# Designing a minibinder against a Koribacter glyoxalase-family protein

A protein surface made largely of β-strands poses an awkward chemical problem. It offers backbone groups that need hydrogen-bond partners, hydrophobic side chains that need covering, and charges that are costly to take out of water. A binder has to accommodate them all at once. Here the target is the glyoxalase/bleomycin resistance protein/dioxygenase of Candidatus Koribacter versatilis, and the binder has 70 residues. All structures and binding effects described here are computed, not measured.

Target sequence: MSAEFYPMPMFVRLAVADVEASKQWFHTVLEFESVFDIPHSMAHLRGRRYQDVLIVKGEVPEQVGQGVTLSFSWKEPVDEIVPRLKAAGGKIVDGPVDRPWNARELVIEDPNGYRMSFSRQLANKEFGEVMSGVEADK

Starting binder: GLLTDAEKIQIAIDTTAENLGIDTLDLEGNTRFHIEDDEDDDDYANVDVFIFSDADPFTPEIYIVRIPKN

A model of the two together, with the target as the first chain:
């Protein structure tokens, strides 16, 4: 019955050149929503619960986030991001491709160069899933 | 499952004040709320609580209040 209270899990802060343009890009390409913003200054964006990205107006270095990839678990086919990315701008770094750890992964960069990975677990042969399929075929 | 948005926000205010050990009146003016009531989550509605300060107006303290849907 009692409400629970937690500090927000980790989120990232990204400097962007144009907050409104980046907000629109994240919405168009990734379907992220703004949960709070101060126009032209900042926006707190969210995909699924706990997939939070804070964008803040600031200078963007020519080489952003070297060695950093923001990784998101994805529930939809990651391939659906590709046509939206191509239409809105950005770069495919790698994929979509099936990885040895049984996930399909897409790696992209947004227009500011921030690298992001989206992975959806492939439906695979868990013992129970295989046995459910055998029962249905009878 | 019959709580209004106003009731969810009031629960979030009261819960936050209790957990942080501050008066509910001290939350007024510098706090913003976002209600996330996912129909796929049968157990809880979430309220994000954004607490701003003059020291850093762009990075508020953020808490999550999870409200049972019983």
């Amino acid at each position: 019955m009692s409400a629970e209270f937690y500090p927000m899990p980790m989120f990232v802060r990204l400097a962007v050149a144009d907050v409104e343009a980046s907000k629109q890009w994240f919405h168009t390409v990734l379907e992220f929503e703004s949960v709070f913003d101060i126009p032209h200054s900042m926006a707190h964006l969210r995909g699924r619960r706990y997939q939070d990205v804070l964008i803040v107006k600031g200078e963007v270095p020519e080489q952003v986030g070297q060695g950093v990839t923001l990784s998101f678990s994805w529930k939809e086919p990651v391939d659906e991001i590709v046509p939206r990315l191509k239409a809105a701008g950005g770069k495919i770094v790698d994929g979509p491709v099936d990885r040895p750890w049984n996930a399909r992964e897409l790696v992209i960069e947004d227009p500011n160069g921030y690298r992001m990975s989206f992975s959806r677990q492939l439906a695979n042969k868990e013992f129970g899933e295989v046995m459910s399929g055998v029962e249905a075929d009878k | 499952g019959l709580l209004t948005d106003a009731e969810k926000i009031q629960i979030a205010i009261d819960t936050t004040a209790e957990n942080l050990g501050i008066d509910t009146l001290d939350l007024e003016g510098n706090t913003r709320f976002h209600i996330e009531d996912d129909e796929d989550d049968d157990d809880y509605a979430n309220v994000d609580v954004f607490i701003f300060s003059d020291a850093d107006p762009f990075t508020p303290e953020i808490y999550i209040v999870r409200i049972p849907k019983n």

In the starting model, the binder's third strand pairs with the target backbone at Glu4, Tyr6 and Met8, while its helix rests on target Phe5. Its first and second strands meet target Val35, Phe36 and Arg46. Each step mutates the running best, which is initially this design.

## Step 1: K8L/I11V/F58I

Relative to the starting design, K8L/I11V/F58I raises predicted affinity. Binder positions 8 and 11, in the helix, have little or no target contact before or after. In a binder loop, Phe58 lay against target Ile38, Ser41 and Met42; Ile58 keeps Met42 and reaches Val56 instead. A branched aliphatic group may suit that patch, although the credit cannot be divided. All three mutations are carried forward.

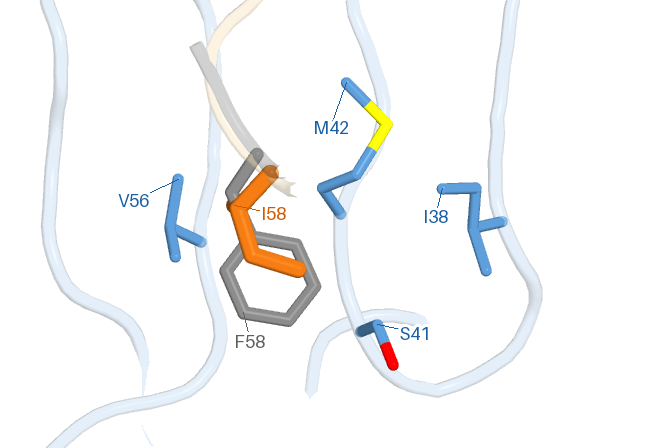
F58I near target Ile38, Ser41, Met42 and Val56, with the old side chain gray, the new one orange and target residues blue. The close-ups each come from a single predicted structure, whose polar contacts are dashed; the text goes by what most predictions agree on, which may be fewer bonds.

## Step 2: N19M/D40G/F52Y

Modified by N19M/D40G/F52Y, the binder falls in predicted affinity. Its Met19 still touches target Phe5, and its Tyr52 still touches target Phe36. Gly40 gives up a salt bridge to target Lys75, and binder Asp38 and Asp41 lose theirs to target Arg49. Either the lost charge pairs or the added hydroxyl could be responsible.

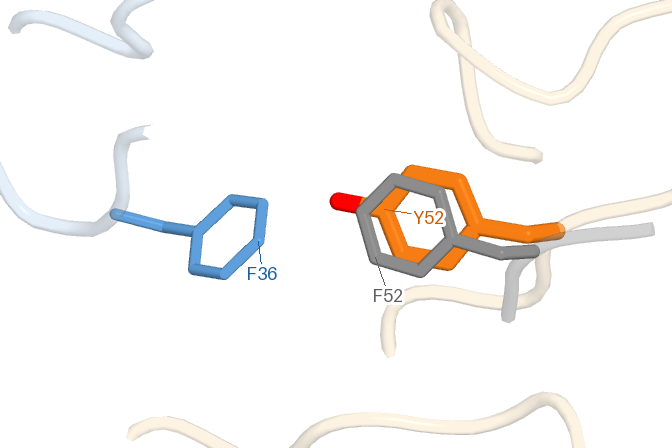
F52Y beside target Phe36.

## Step 3: E36A/I62M/V65Y

For E36A/I62M/V65Y, the predicted outcome is a large loss of affinity. In the running best, binder Glu36 pairs with target Arg46 and Arg49, Ile62 covers target Met8 and Phe11, and Val65 touches target Phe5. The variant cannot be placed on the target with confidence, so its contacts offer no explanation.

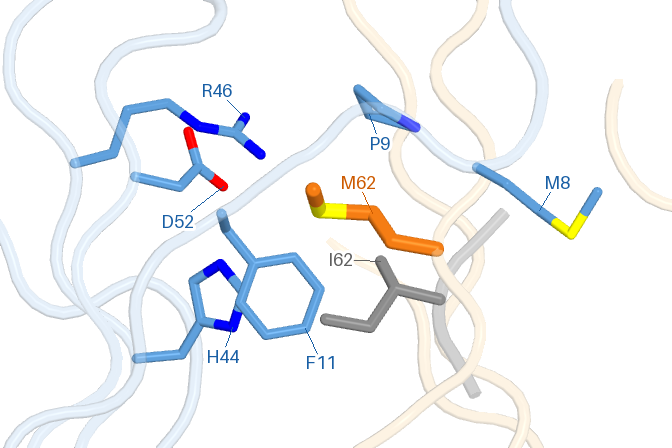
I62M with target Met8, Pro9, Phe11 and His44 among the residues shown.

## Step 4: F50Y/Y63M/I64M

As a result of F50Y/Y63M/I64M, much predicted affinity is lost. On the binder's second strand, Tyr50 gains a hydrogen bond to target His44 but leaves Val35. On the third, Met63 lacks the old tyrosine's contact with target Tyr6, while Met64 keeps its backbone pairing and adds target Pro9. Flexible methionines may fit this strand less well, though no mutation is isolated.

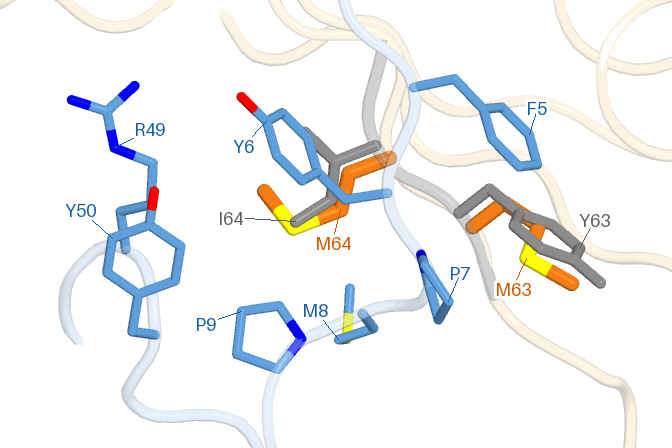
Y63M and I64M along target Phe5 through Pro9, with Arg49 and Tyr50.

## Step 5: I64F

The computed outcome of I64F for target engagement is essentially no change. Binder Phe64 retains the backbone hydrogen bond to target Tyr6 and the contacts with Met8 and Tyr50, and it also leans on Tyr6 and Pro7. There seems to be room for a ring but no reward for it. Ile64 stays.

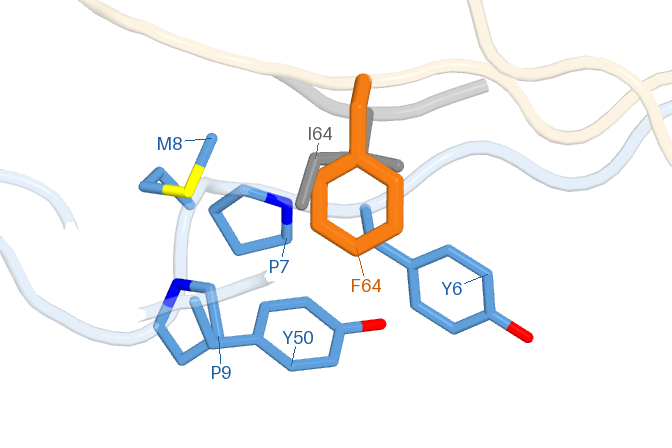
I64F among target Tyr6, Pro7, Met8, Pro9 and Tyr50.

## Step 6: D48K

With D48K in place, the binder is predicted to fall far short of the running best. Its Asp48, on the second strand, formed a salt bridge with target Arg46, and lysine now puts a positive charge beside that arginine. A new bridge to target Asp52 evidently does not compensate. This single mutation suggests that the site favors an acid here.

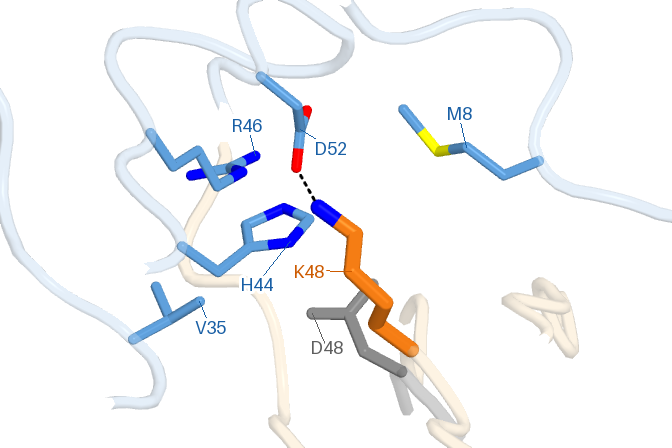
D48K near target His44, Arg46 and Asp52.

## Step 7: E36G/N46V/I64L

Against the running best, E36G/N46V/I64L keeps predicted affinity near baseline. Binder Gly36 abandons target Arg46 and Arg49, but Val46 now lies against Arg49, and Leu64 preserves the old isoleucine's contacts. Binder Glu39 also picks up target Arg48 and the backbone of Arg49. These gains may offset the missing glutamate. Nothing is carried forward.

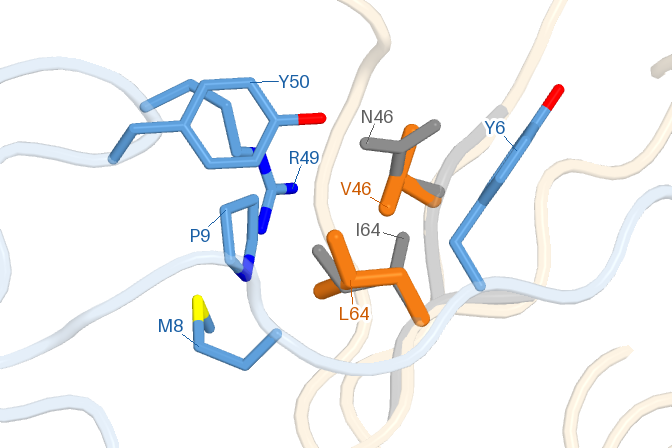
I64L and N46V near target Tyr6, Met8, Arg49 and Tyr50.

## Step 8: D41S/N46S/F50I

When the binder takes on D41S/N46S/F50I, its modelled affinity falls. Neither serine holds a steady contact, so the bridge from binder Asp41 to target Arg49 is gone. Binder Phe50 spanned target Val35, Phe36 and His44, whereas Ile50 only grazes the first two. Lost aromatic coverage is a plausible cause, confounded with the lost charge.

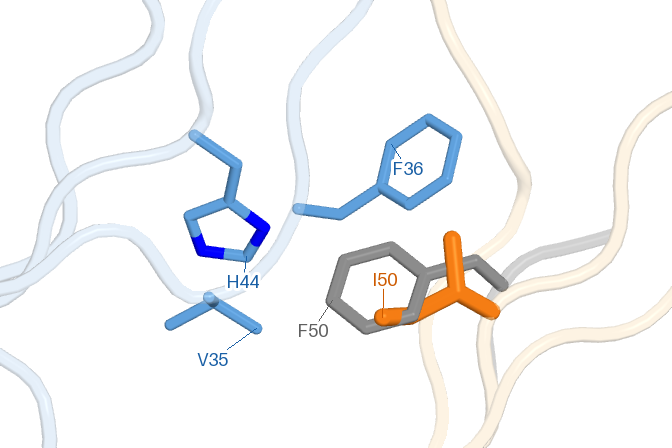
F50I facing target Val35, Phe36 and His44.

## Step 9: H34D/D56W/I64M

For H34D/D56W/I64M, the prediction is a steep drop in affinity. Binder Asp34 stays on target Val35 and gains a bridge to Arg46, while Trp56 finds no steady partner. Met64 loses target Met8, and binder Phe50 slips off target Phe36. Poorer hydrophobic contact may outweigh the new charge pair. Both variants with Met64 fare badly, but each carries other mutations.

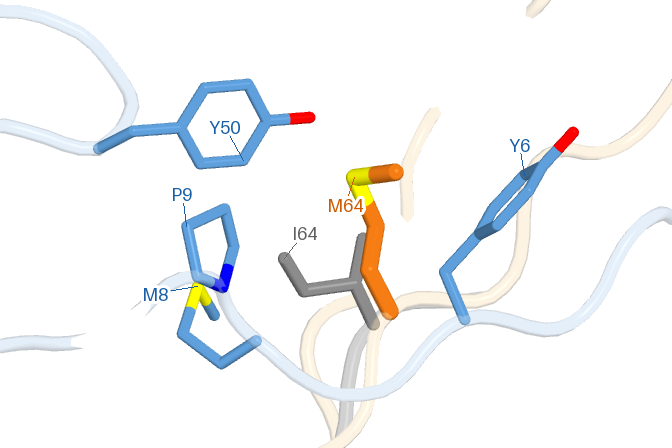
I64M near target Tyr6, Met8, Pro9 and Tyr50.

## Step 10: I62V

Through I62V, predicted affinity is neither clearly gained nor lost. Like isoleucine, binder Val62 pairs with the backbone of target Met8 and touches Met8 and Phe11. Both residues are β-branched and well suited to strands, so the extra carbon appears dispensable. The running best keeps Ile62.

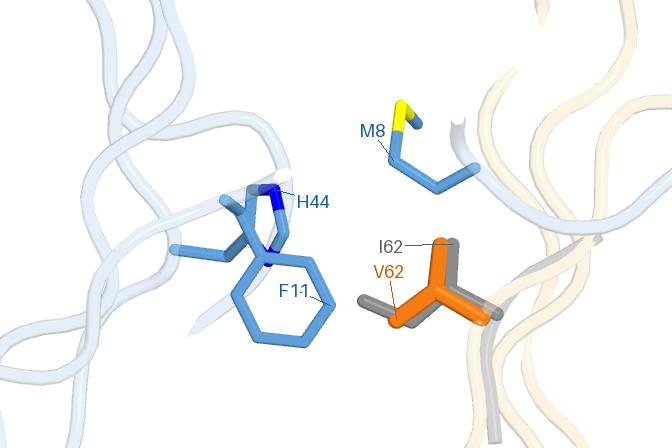
I62V beside target Met8, Phe11 and His44.

## Step 11: T15G

The modelled outcome of T15G is a loss of affinity. Binder Thr15 belongs to the helix face covering target Phe5, and glycine hardly reaches that ring. Glycine also tends to destabilize helices, so both packing and local structure may suffer.

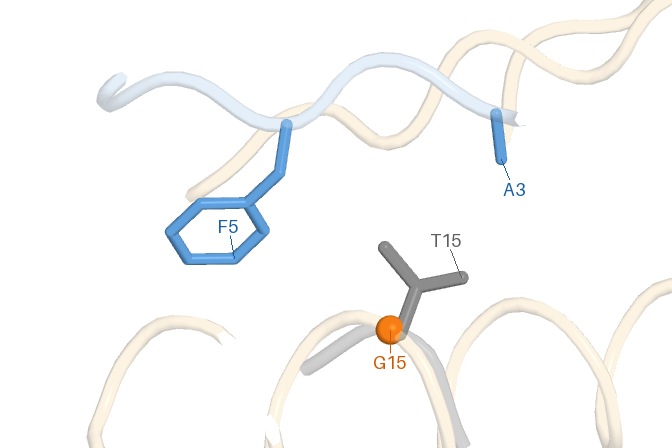
T15G near target Ala3 and Phe5.

## Step 12: F52Y

Carrying F52Y alone, the binder is expected to underperform the running best. The loop ring still meets target Phe36, but neighboring binder Phe50 loses its own contact there. The hydroxyl may disturb how these rings fit together. This mutation could therefore account for at least part of the loss in step 2.

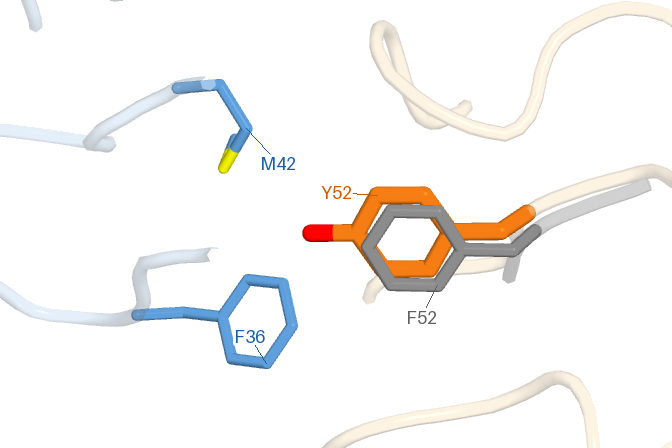
F52Y beside target Phe36 and Met42.

## Step 13: D48S/I58F/I62E

Compared with the running best, D48S/I58F/I62E sharply lowers predicted affinity. Binder Ser48 replaces the salt bridge to target Arg46 with a hydrogen bond, and the restored Phe58 trades target Val56 for Ser41. Glu62 hydrogen-bonds to target His44, but it brings a carboxylate against Met8 and Phe11 and close to Asp52. Removing a well-placed charge and adding a poorly placed one probably both contribute.

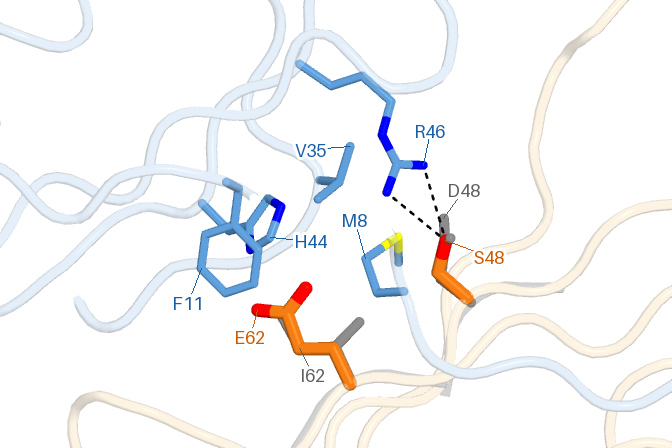
I62E and D48S near target Met8, Phe11, His44 and Arg46.

## Step 14: H34Y/D48N/Y63L

Once the binder carries H34Y/D48N/Y63L, its computed affinity falls steeply. Its Tyr34 still touches target Val35, while Leu63 keeps target Phe5 and Pro7 but loses Tyr6. Asn48 has nearly the shape of aspartate, yet offers target Arg46 only a neutral hydrogen bond. That fits a need for charge at position 48, although the other mutations may share the blame.

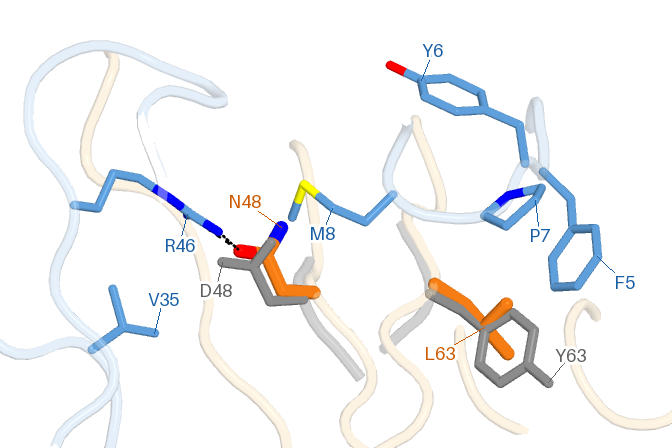
Y63L and D48N near target Phe5, Tyr6, Pro7 and Arg46.

## Step 15: L20M/N46D/F52Y

For L20M/N46D/F52Y, the predicted result is reduced affinity. In the binder helix, Met20 only brushes target Phe5, which leucine covered. Binder Asp46 gains a bridge to target Arg49, but Glu36 and Asp38 lose theirs, suggesting that the acids compete. Tyr52 remains on target Phe36 and, given step 12, might explain the decline by itself.

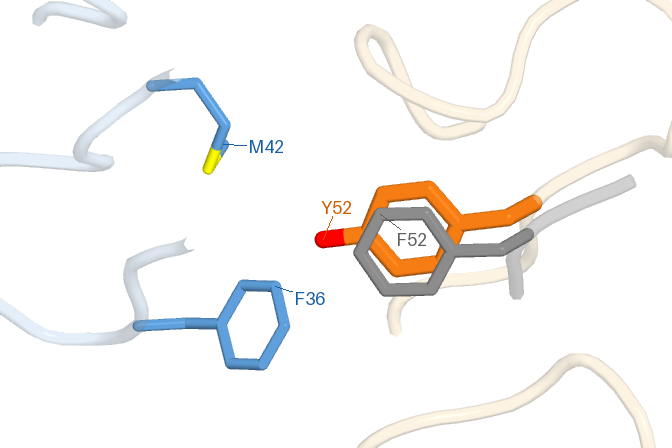
F52Y with target Phe36 and Met42.

## Step 16: E36W/D48W/Y63M

Following E36W/D48W/Y63M, a great deal of predicted affinity is lost. Both binder tryptophans lie against target Val35 and Arg46, and Trp48 also reaches Met8 and His44, but the original acids' salt bridges are gone. Binder Met63 again lacks the contact with target Tyr6. In this combination, added bulk seems a poor substitute for complementary charge.

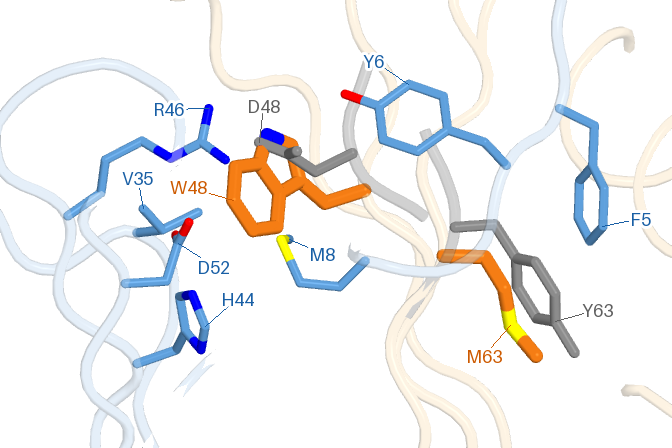
Y63M and D48W near target Phe5, Tyr6, Val35, His44 and Arg46.

## Step 17: D43N

The predicted outcome of D43N for target engagement is an improvement. Neither side chain at this binder loop position makes steady target contact, so the effect is probably indirect. Binder Asp48 gains a bridge to target Arg49 and Arg66 settles against target Glu4, while Asp38 and Asp40 lose their bridges. Removing a charge may ease repulsion within this very acidic loop. D43N joins the running best.

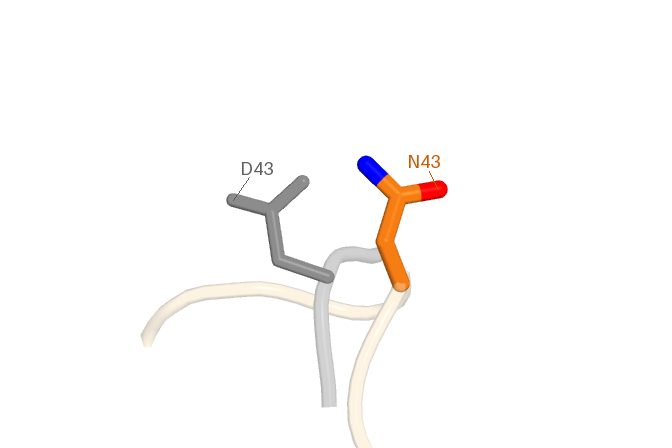
D43N, with the old binder laid onto the new pose and no target residue close enough to draw.

## Step 18: P60M

With P60M in place, the binder is predicted to bind less well than the running best. Its Pro60 only grazed target Phe11, whereas Met60 reaches target Leu54. However, adjacent binder Thr59 loses its contact with Phe11 and its hydrogen bond to target Arg13. The proline may matter by holding the loop in shape.

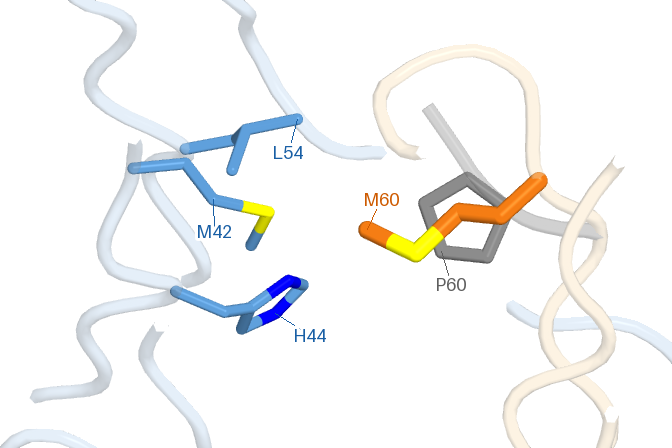
P60M near target Met42, His44 and Leu54.

## Step 19: E36M

Taking the running best as baseline, E36M greatly lowers predicted affinity. On the binder's first strand, Glu36 bridged target Arg46 and Arg49, but methionine scarcely touches Arg46. Binder Asp48 and Asn46 also lose their hold on Arg49. The glutamate seems to organize this charged cluster. Glycine was tolerated here in step 7, but in an earlier design and alongside new contacts that may have compensated.

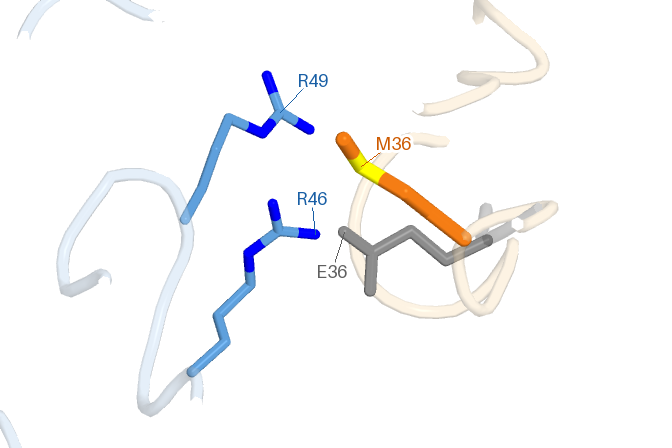
E36M beside target Arg46 and Arg49.

## What the target favors

The best design overall carries K8L/I11V/D43N/F58I. It is predicted to bind far better than the start, and its interface is modelled with confidence.

Final binder: GLLTDAELIQVAIDTTAENLGIDTLDLEGNTRFHIEDDEDDDNYANVDVFIFSDADPITPEIYIVRIPKN

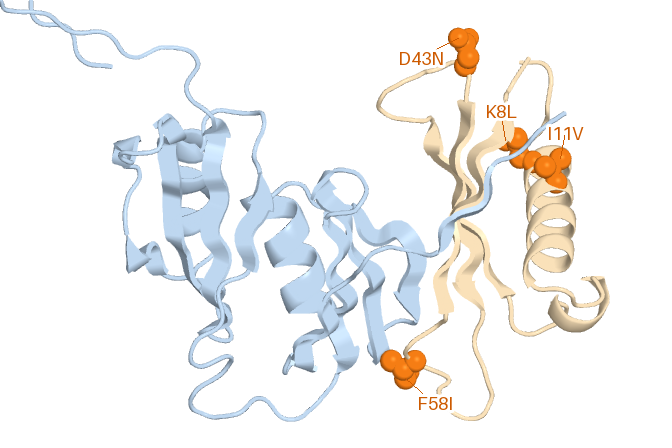
The final complex, with the target pale blue, the binder pale orange and the side chains that differ from the start as orange spheres.

The predictions favor a binder strand whose positions 62, 64 and 66 pair with the backbone of target Met8, Tyr6 and Glu4. Binder position 62 accepts isoleucine or valine. Position 64 accepts isoleucine, phenylalanine and, in combination, leucine. Tyr63 is worth keeping against target Phe5 and Pro7, though its replacements were never tested alone. The helix should also cover Phe5, using Thr15, Thr16, Asn19 and Leu20.

Opposite target Arg46 and Arg49, the predictions favor acids at binder positions 36 and 48. Every replacement of Asp48 comes with a large predicted loss, while Glu36 appears dispensable only with compensation. Placement seems to matter more than total negative charge, since neutral Asn43 is preferred in the nearby loop.

Around target Phe36, the favored binder residues are Phe50 and Phe52, with the firmer evidence for Phe52. Further along, Ile58 meets target Val56, and Pro60 appears to position Thr59 against target Arg13 and Phe11. The changes to avoid in the binder are a positive charge at 48, methionine at 36 or 60, tyrosine at 52 and glycine at 15, along with, less certainly, an acid at 62 or methionine at 64.